# Side-chain changes in a minibinder against an Escherichia coli ParB N-terminal domain-containing protein

The target was a ParB N-terminal domain-containing protein from Escherichia coli.

Target sequence: MIQIRFGDNFNYLETNKLIPSKELLENVKRSHKYHQIVTSIESLGIIEPIIVFYDKDKDVTKILDGHLRVEALKDLGIEKAPCILSSID

Starting binder sequence: QSLKELKKYRHEYAIKVLAELFEVLPPSKYKFMFLQYALGKNPDDYGDGGAVDFNSPEDQKKFEDFLKFLRKKVEKRRQ

Predicted structure:
């Protein structure tokens, strides 16, 4: 039985509410890397959570690591993303 | 709680998940996924040309060593 636990910093968050902290290259979704990410999530599900930071002053959740996986989740229509909340930006 | 520490923790977690999946997934059918983790990288770390080359003897050996590693982890977990 697989049990996934990351303690109190783990949450499922709405994929569409995760804000990139860097600009993605315009053609990144045509890359072999992106295709491999989509295939991995489609076949096995998302194994590694997105690392995010919640900026309470602006009420936004920024992606620290996992930008391509978030895009893959959106393209696959997956509305909730597993996330680990970082205490530092 | 640095980003580097979170990435290490996340990678170790992924290994635990793969060890659990190893018993129900045929690794030969999912070689790409298991090889990615055998190389010590998550999908976000590969570049645009990061397709896995199963014909490389070095990478084939890393894949086989990783499967041996996973088998041992599964056996220890069941004790």
């Amino acid at each position: 039985m697989i049990q996934i636990r990351f303690g109190d910093n783990f949450n499922y968050l709405e994929t569409n509410k995760l804000i990139p902290s860097k600009e993605l290259l315009e053609n990144v979704k045509r890359s072999h890397k992106y295709h491999q990410i989509v295939t991995s999530i489609e076949s096995l599900g998302i194994i590694e959570p997105i690392i995010v930071f919640y900026d309470k002053d602006k009420d936004v959740t920024k992606i620290l690591d996992g930008h391509l996986r978030v895009e893959a989740l959106k393209d696959l229509g997956i509305e909730k993303a597993p996330c680990i909340l970082s205490s530092i930006d | 709680q640095s980003l580097k520490e979170l990435k290490k923790y996340r990678h170790e977690y992924a290994i635990k998940v793969l060890a659990e999946l190893f018993e129900v997934l045929p690794p030969s059918k999912y070689k790409f996924m298991f090889l990615q983790y055998a190389l010590g990288k998550n999908p976000d770390d590969y570049g645009d040309g990061g397709a896995v080359d199963f014909n490389s003897p070095e990478d084939q050996k890393k894949f086989e060593d990783f499967l041996k590693f996973l088998r041992k982890k599964v056996e220890k977990r069941r004790q």

All structures and binding outcomes here were computed predictions, not experimental observations.

## Y13R and Y30F

The variant combining Y13R in helix 1 with Y30F in helix 2 ranked lower than the starting design, which remained the baseline. One change traded an aromatic ring for a positive charge, and the other removed a hydroxyl. Neither binder could be placed reliably on the target, so contacts offered no explanation.

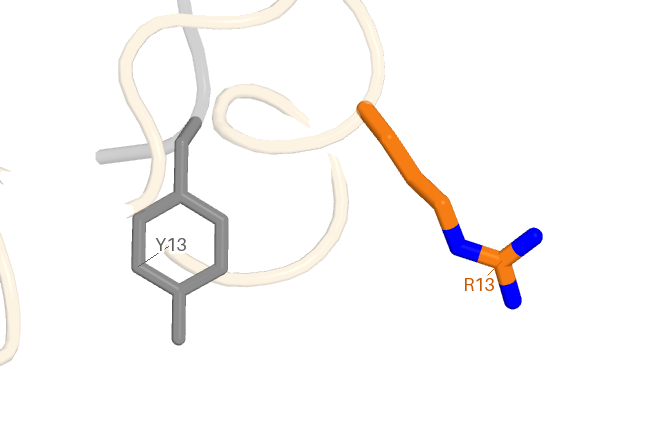
Y13R, with the old binder laid onto the new pose, the old side chain gray and the new one orange; target residues, blue in close-ups, were too distant to draw. Only one of the repeated predictions is pictured each time, with dashes for its possible hydrogen bonds; a bond that most other predictions lack is treated as absent in the text.

## K7E and N42S

Together, K7E and N42S were predicted to be harmful. They reversed a charge in helix 1 and shortened a polar loop residue, and the binding mode stayed uncertain.

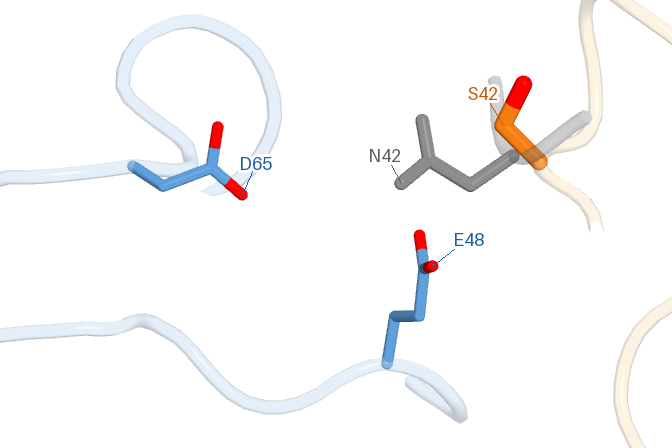
N42S, with target Glu48 and Asp65.

## L21M and D44E

The pair L21M and D44E was expected to reduce affinity. Both changes were conservative, keeping a hydrophobic residue in helix 1 and an acid in a loop. No dependable pose emerged to account for the loss.

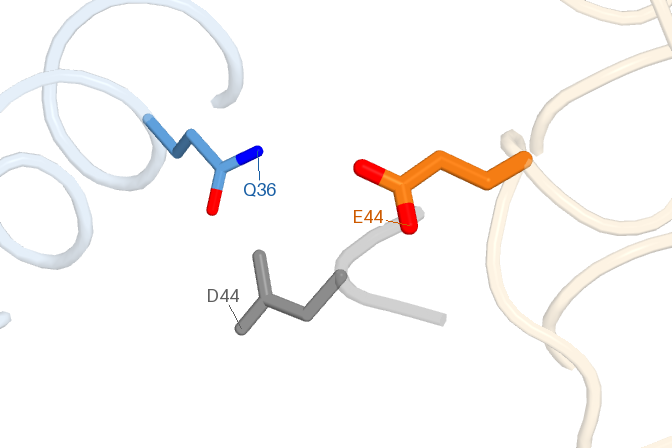
D44E and target Gln36, with the old binder laid onto the new pose.

## K7Q and A14G

With K7Q and A14G, the design was expected to be a weaker binder. Helix 1 lost a positive charge and gained a glycine, which tends to loosen helices, but without a trustworthy pose the cause remained open.

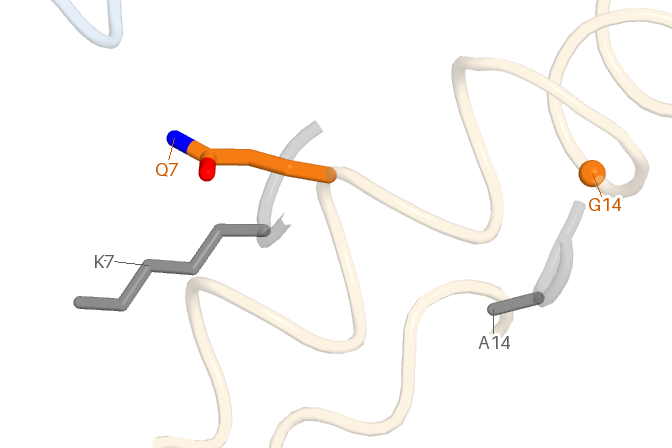
K7Q and A14G, with the old binder laid onto the new pose and no target residue near enough to draw.

## A14E and E20W

A14E with E20W was predicted to be deleterious. In helix 1, an acid replaced a small side chain and a bulky ring replaced an acid. Their partners on the target, if any, could not be established.

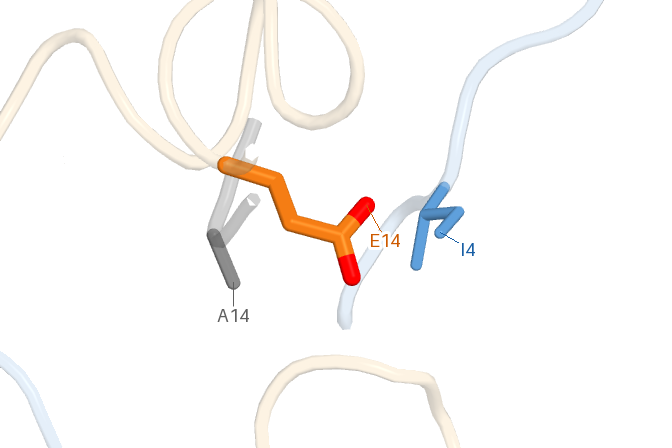
A14E and target Ile4, with the old binder laid onto the new pose.

## Q1E and Y9F

The variant carrying Q1E and Y9F ranked lower than the starting design. Adding an acid at the binder's N-terminus and removing a hydroxyl from helix 1 left its placement unresolved.

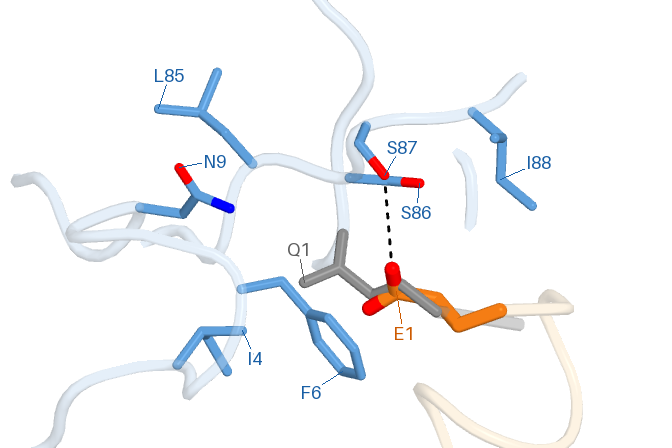
Q1E, with target residues including Ile4, Phe6, Ser87 and Ile88.

## K16D, Y46E and F69L

The combination of K16D, Y46E and F69L was expected to enhance affinity and became the baseline. The binder now adopted a defined pose. Its Asp16, in helix 1, formed a salt bridge with target Arg5, and its loop residue Glu46 formed one with target Lys22. Binder Leu69, in helix 3, made no lasting target contact.

Matching acids to basic target residues plausibly helped, particularly since the original lysine would have brought a like charge toward target Arg5. Because the changes came together, none could take the credit alone.

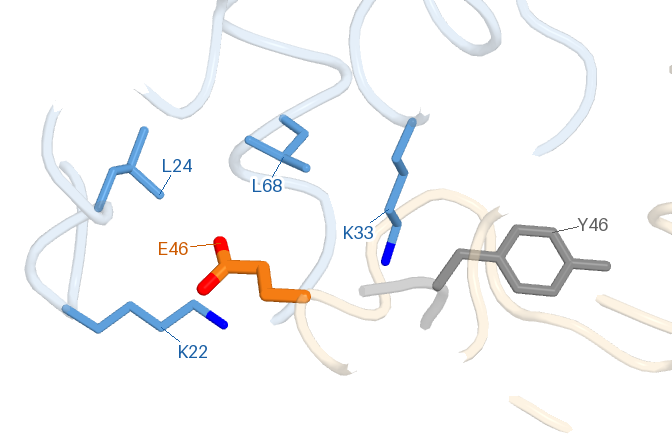
Y46E with target Lys22, Leu24, Lys33 and Leu68, the old binder laid onto the new pose.

## R10Y, Y13A and D44S

R10Y, Y13A and D44S were predicted to be very harmful as a group, and the defined pose disappeared. In the baseline, binder Arg10 had lain against target Glu48, Pro49 and Ile51, hydrogen bonded to the Pro49 backbone and formed a salt bridge with Asp65. Binder Tyr13 had covered target Met1, Ile2, Arg5 and Phe6. In the loop, binder Asp44 had paired with target Arg69 and bonded to the backbone there and at Leu68.

Neither tyrosine nor serine could keep a salt bridge, and alanine offered little of a ring's surface. Any of these losses could have mattered.

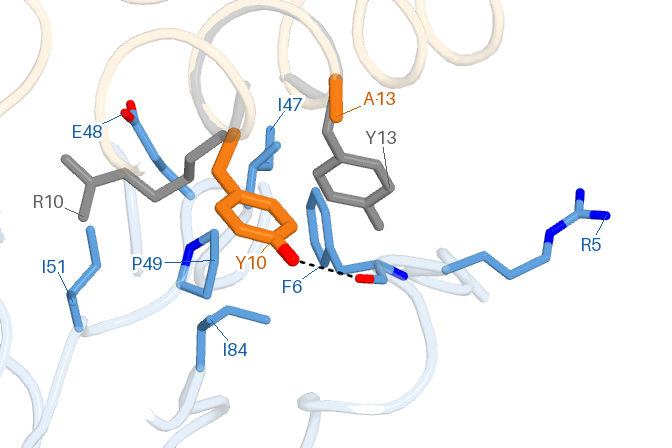
R10Y and Y13A, with target residues including Arg5, Phe6, Glu48, Pro49 and Ile51.

## V24I and P43A

The variant with V24I and P43A was expected to be a much stronger binder, and both changes were carried forward. Binder position 24, in helix 1, had no persistent target contact as either residue. In the loop, binder Pro43 had rested on target Ile37, whereas Ala43 made a backbone hydrogen bond to target Lys33.

The binder also moved on the target. Its Arg10 gained a salt bridge with target Glu48, and its Lys29 reached target Ser43 and Leu44, while some contacts lapsed, including the bridge from binder Asp16 to target Arg5. Removing proline's rigid ring may have allowed a better overall fit, although V24I could also have contributed.

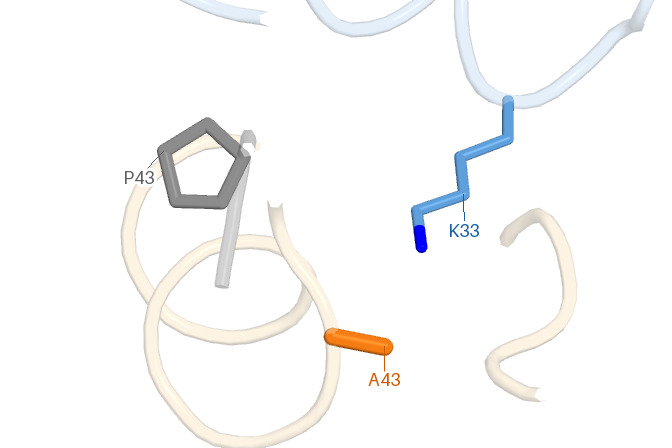
P43A and target Lys33, with the old binder laid onto the new pose.

## L21I and A43P

Pairing L21I with A43P gave a variant that ranked far lower and could not be positioned with certainty. Binder Leu21 had touched target Ile2, and binder Ala43 had bonded to target Lys33. Isoleucine's branch near the backbone may have suited helix 1 poorly, or proline may have constrained the loop.

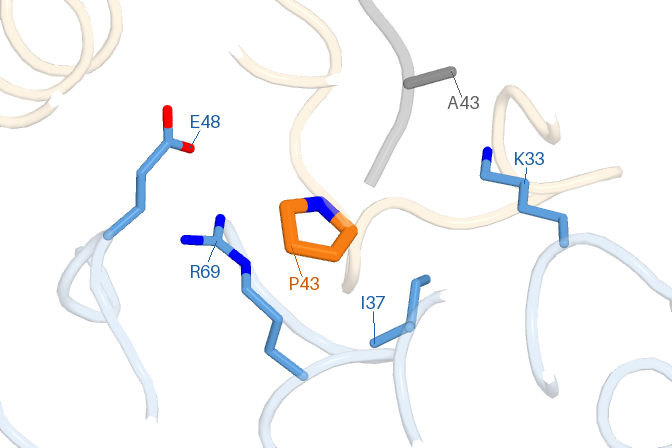
A43P with target Lys33, Ile37, Glu48 and Arg69, the variant laid onto the earlier pose.

## L25S and G49D

The loop changes L25S and G49D were expected to reduce affinity sharply. Binder Leu25 had sat against target Ile2, and binder Gly49 had grazed target Lys33. Neither replacement held a target contact, and the pose shifted, breaking the hydrogen bond from binder Lys29 to target Ser43. Serine was probably a poor partner for a hydrophobic side chain, and placing an acid near a lysine did not produce a salt bridge.

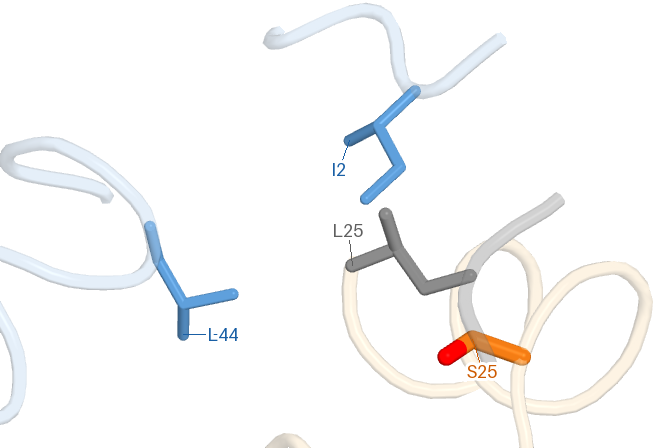
L25S, with target Ile2 and Leu44.

## Q1M and Q36H

Q1M together with Q36H was predicted to be beneficial, and this variant became the baseline. At the binder's N-terminus, a hydrogen bond to target Ser87 gave way to a glancing contact with Ile88.

In helix 2, binder His36 kept glutamine's hydrogen bonds to the target backbone at Ser40 and Gly45, lost the one at Ile47 and gained one to target Glu48. Its packing spread from target Ser40 and Ile47 to include Ile41 and Leu44. A ring with polar nitrogens seemed to suit this mixed hydrophobic and polar site, though Q36H was not tested alone. Elsewhere, binder Asp16 regained its bridge to target Arg5, while binder Arg10 lost its bridge to target Glu48.

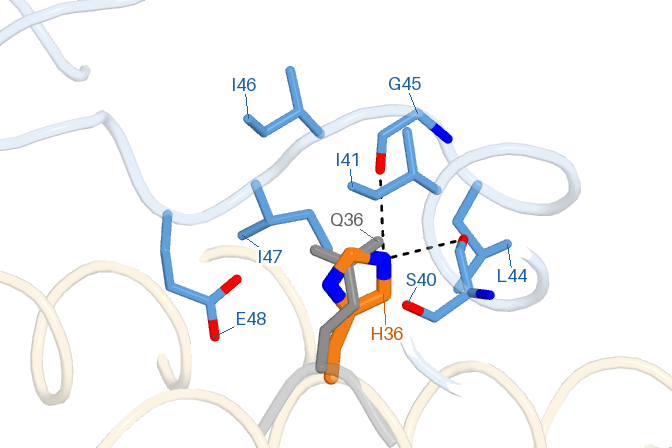
Q36H, with target residues including Ser40, Ile41, Leu44, Gly45, Ile47 and Glu48.

## E12P and M33R

E12P and M33R were jointly predicted to be strongly deleterious, leaving no reliable pose. Binder Glu12 had only brushed target Arg5, but a proline within helix 1 could have distorted the helix. M33R put a charge where binder Met33 had met the hydrophobic target Leu44. Either was a plausible cause.

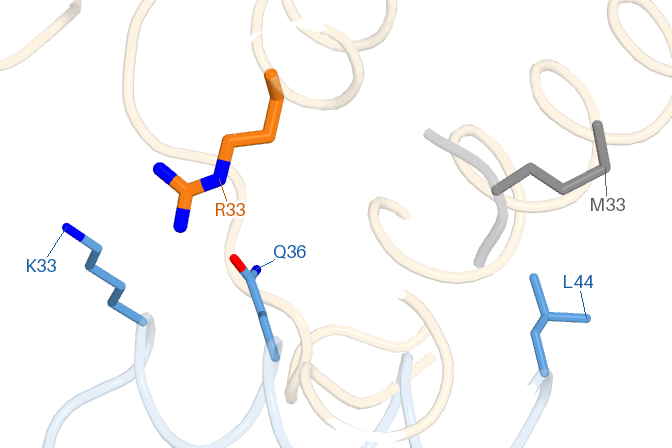
M33R with target Lys33, Gln36 and Leu44, the variant laid onto the earlier pose.

## F32Y, H36Q and A43P

With F32Y, H36Q and A43P, the design was expected to be a much weaker binder. Binder Phe32 had nestled against target Thr39, Ser43 and Leu44, but Tyr32 only skimmed target Gln36 and Thr39. The network around binder His36 shrank, with glutamine, to a faint contact with target Ile37.

Binder Pro43 kept the backbone hydrogen bond to target Lys33 and leaned on Ile37, so proline did not simply forbid that bond. The contacts pointed more toward a poorly seated helix 2.

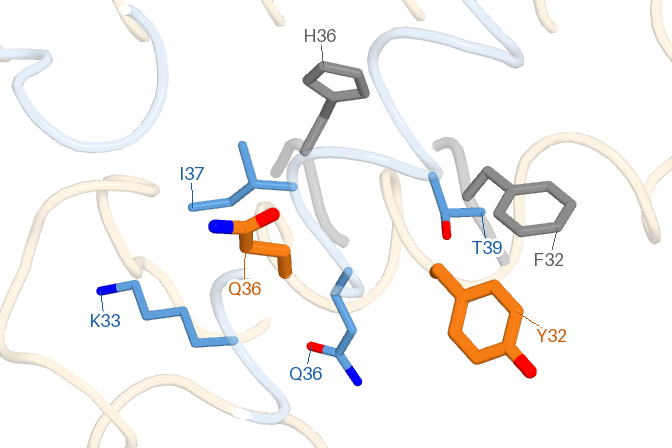
H36Q and F32Y with target Lys33, Gln36, Ile37 and Thr39, the old binder laid onto the new pose.

## E12I and L35F

The variant bearing E12I and L35F ranked far lower. Binder Leu35 had fitted against target Gln36 and Ser40, whereas Phe35 found no stable partner, perhaps because its ring was too bulky. Binder Ile12 lost glutamate's light contact with target Arg5, and the bridge from binder Asp16 to that arginine also broke.

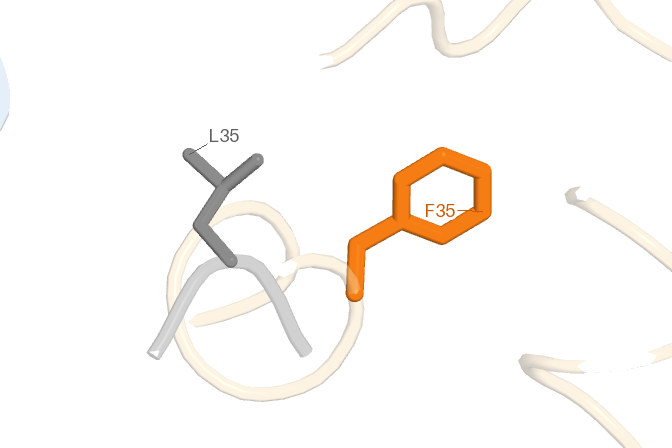
L35F, with the old binder laid onto the new pose and no target residue near enough to draw.

## L18M and D48Y

L18M with D48Y was predicted to be very harmful, and the binding mode became uncertain. Binder Leu18, in helix 1, had contacted target Ile47, while binder Asp48 had lain at the fringe of target Ser31, His32 and Lys33. A more flexible methionine may have fitted less well, or the loop may not have tolerated trading an acid for a large ring.

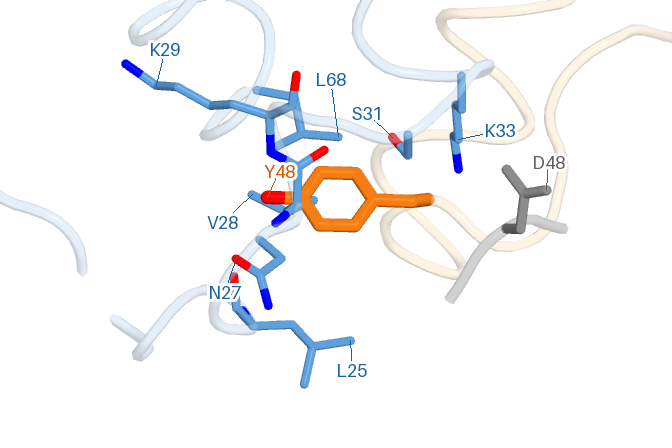
D48Y with target residues including Lys29, Ser31 and Lys33, the variant laid onto the earlier pose.

## A43P and E46Y

Combining A43P with E46Y was expected to reduce affinity greatly, and no convincing pose remained. Binder Ala43 had bonded to target Lys33, and binder Glu46 had rested against target Leu25. Every variant that restored Pro43 ranked far lower, which suggested a cost to stiffening this loop, but each also carried other changes.

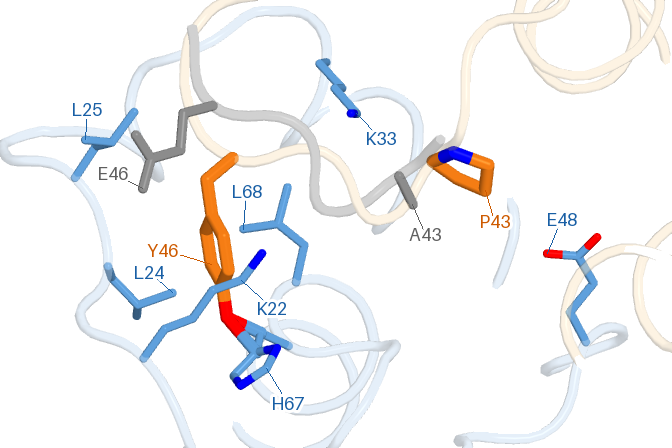
E46Y and A43P, with target residues including Lys22, Leu25, Lys33 and His67.

## The resulting design and what the target wanted

The best design carried Q1M, K16D, V24I, Q36H, P43A, Y46E and F69L. It ranked far higher than the start and had a confidently predicted interface.

Final binder sequence: MSLKELKKYRHEYAIDVLAELFEILPPSKYKFMFLHYALGKNADDEGDGGAVDFNSPEDQKKFEDFLKLLRKKVEKRRQ

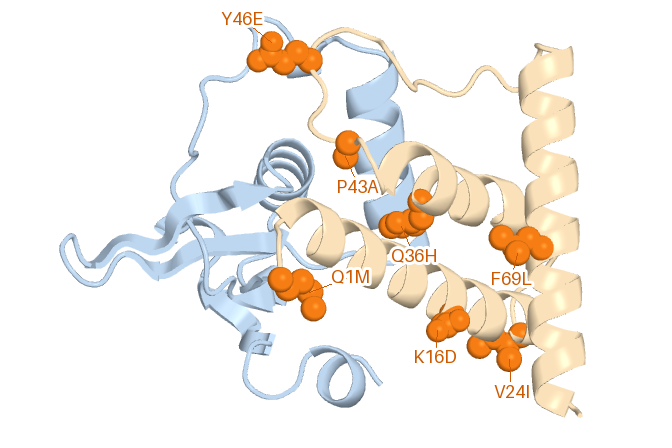
The whole final complex, with the target pale blue, the binder pale orange and side chains that differ from the start as orange spheres.

In binder helix 1, the predictions favored complementary charges beside hydrophobic packing. Lys7 and Arg10 paired with target Asp65, and Asp16 with target Arg5. The binder's aromatic Tyr13 covered the target's N-terminal residues, its Leu3 and Leu6 met target Ile51, and its Val17 and Leu18 met target Ile47.

In binder helix 2, they favored nonpolar Phe32 and Met33 against target Leu44, an aliphatic Leu35 against target Gln36 and Ser40, and a His36 able both to pack and to hydrogen bond. In the following loop, the preferred design had a small Ala43 with its backbone bonded to target Lys33, Asp44 bonded to the target backbone from Gly66 to Leu68, and Glu46 beside target Leu25.

The predictions disfavored proline at binder positions 12 and 43, polar or charged replacements at 25, 32 and 33, aromatic bulk at 35, 46 and 48, and the loss of binder Arg10, Tyr13, His36 or Asp44. Since every variant combined changes, each of these single-position preferences remained an inference.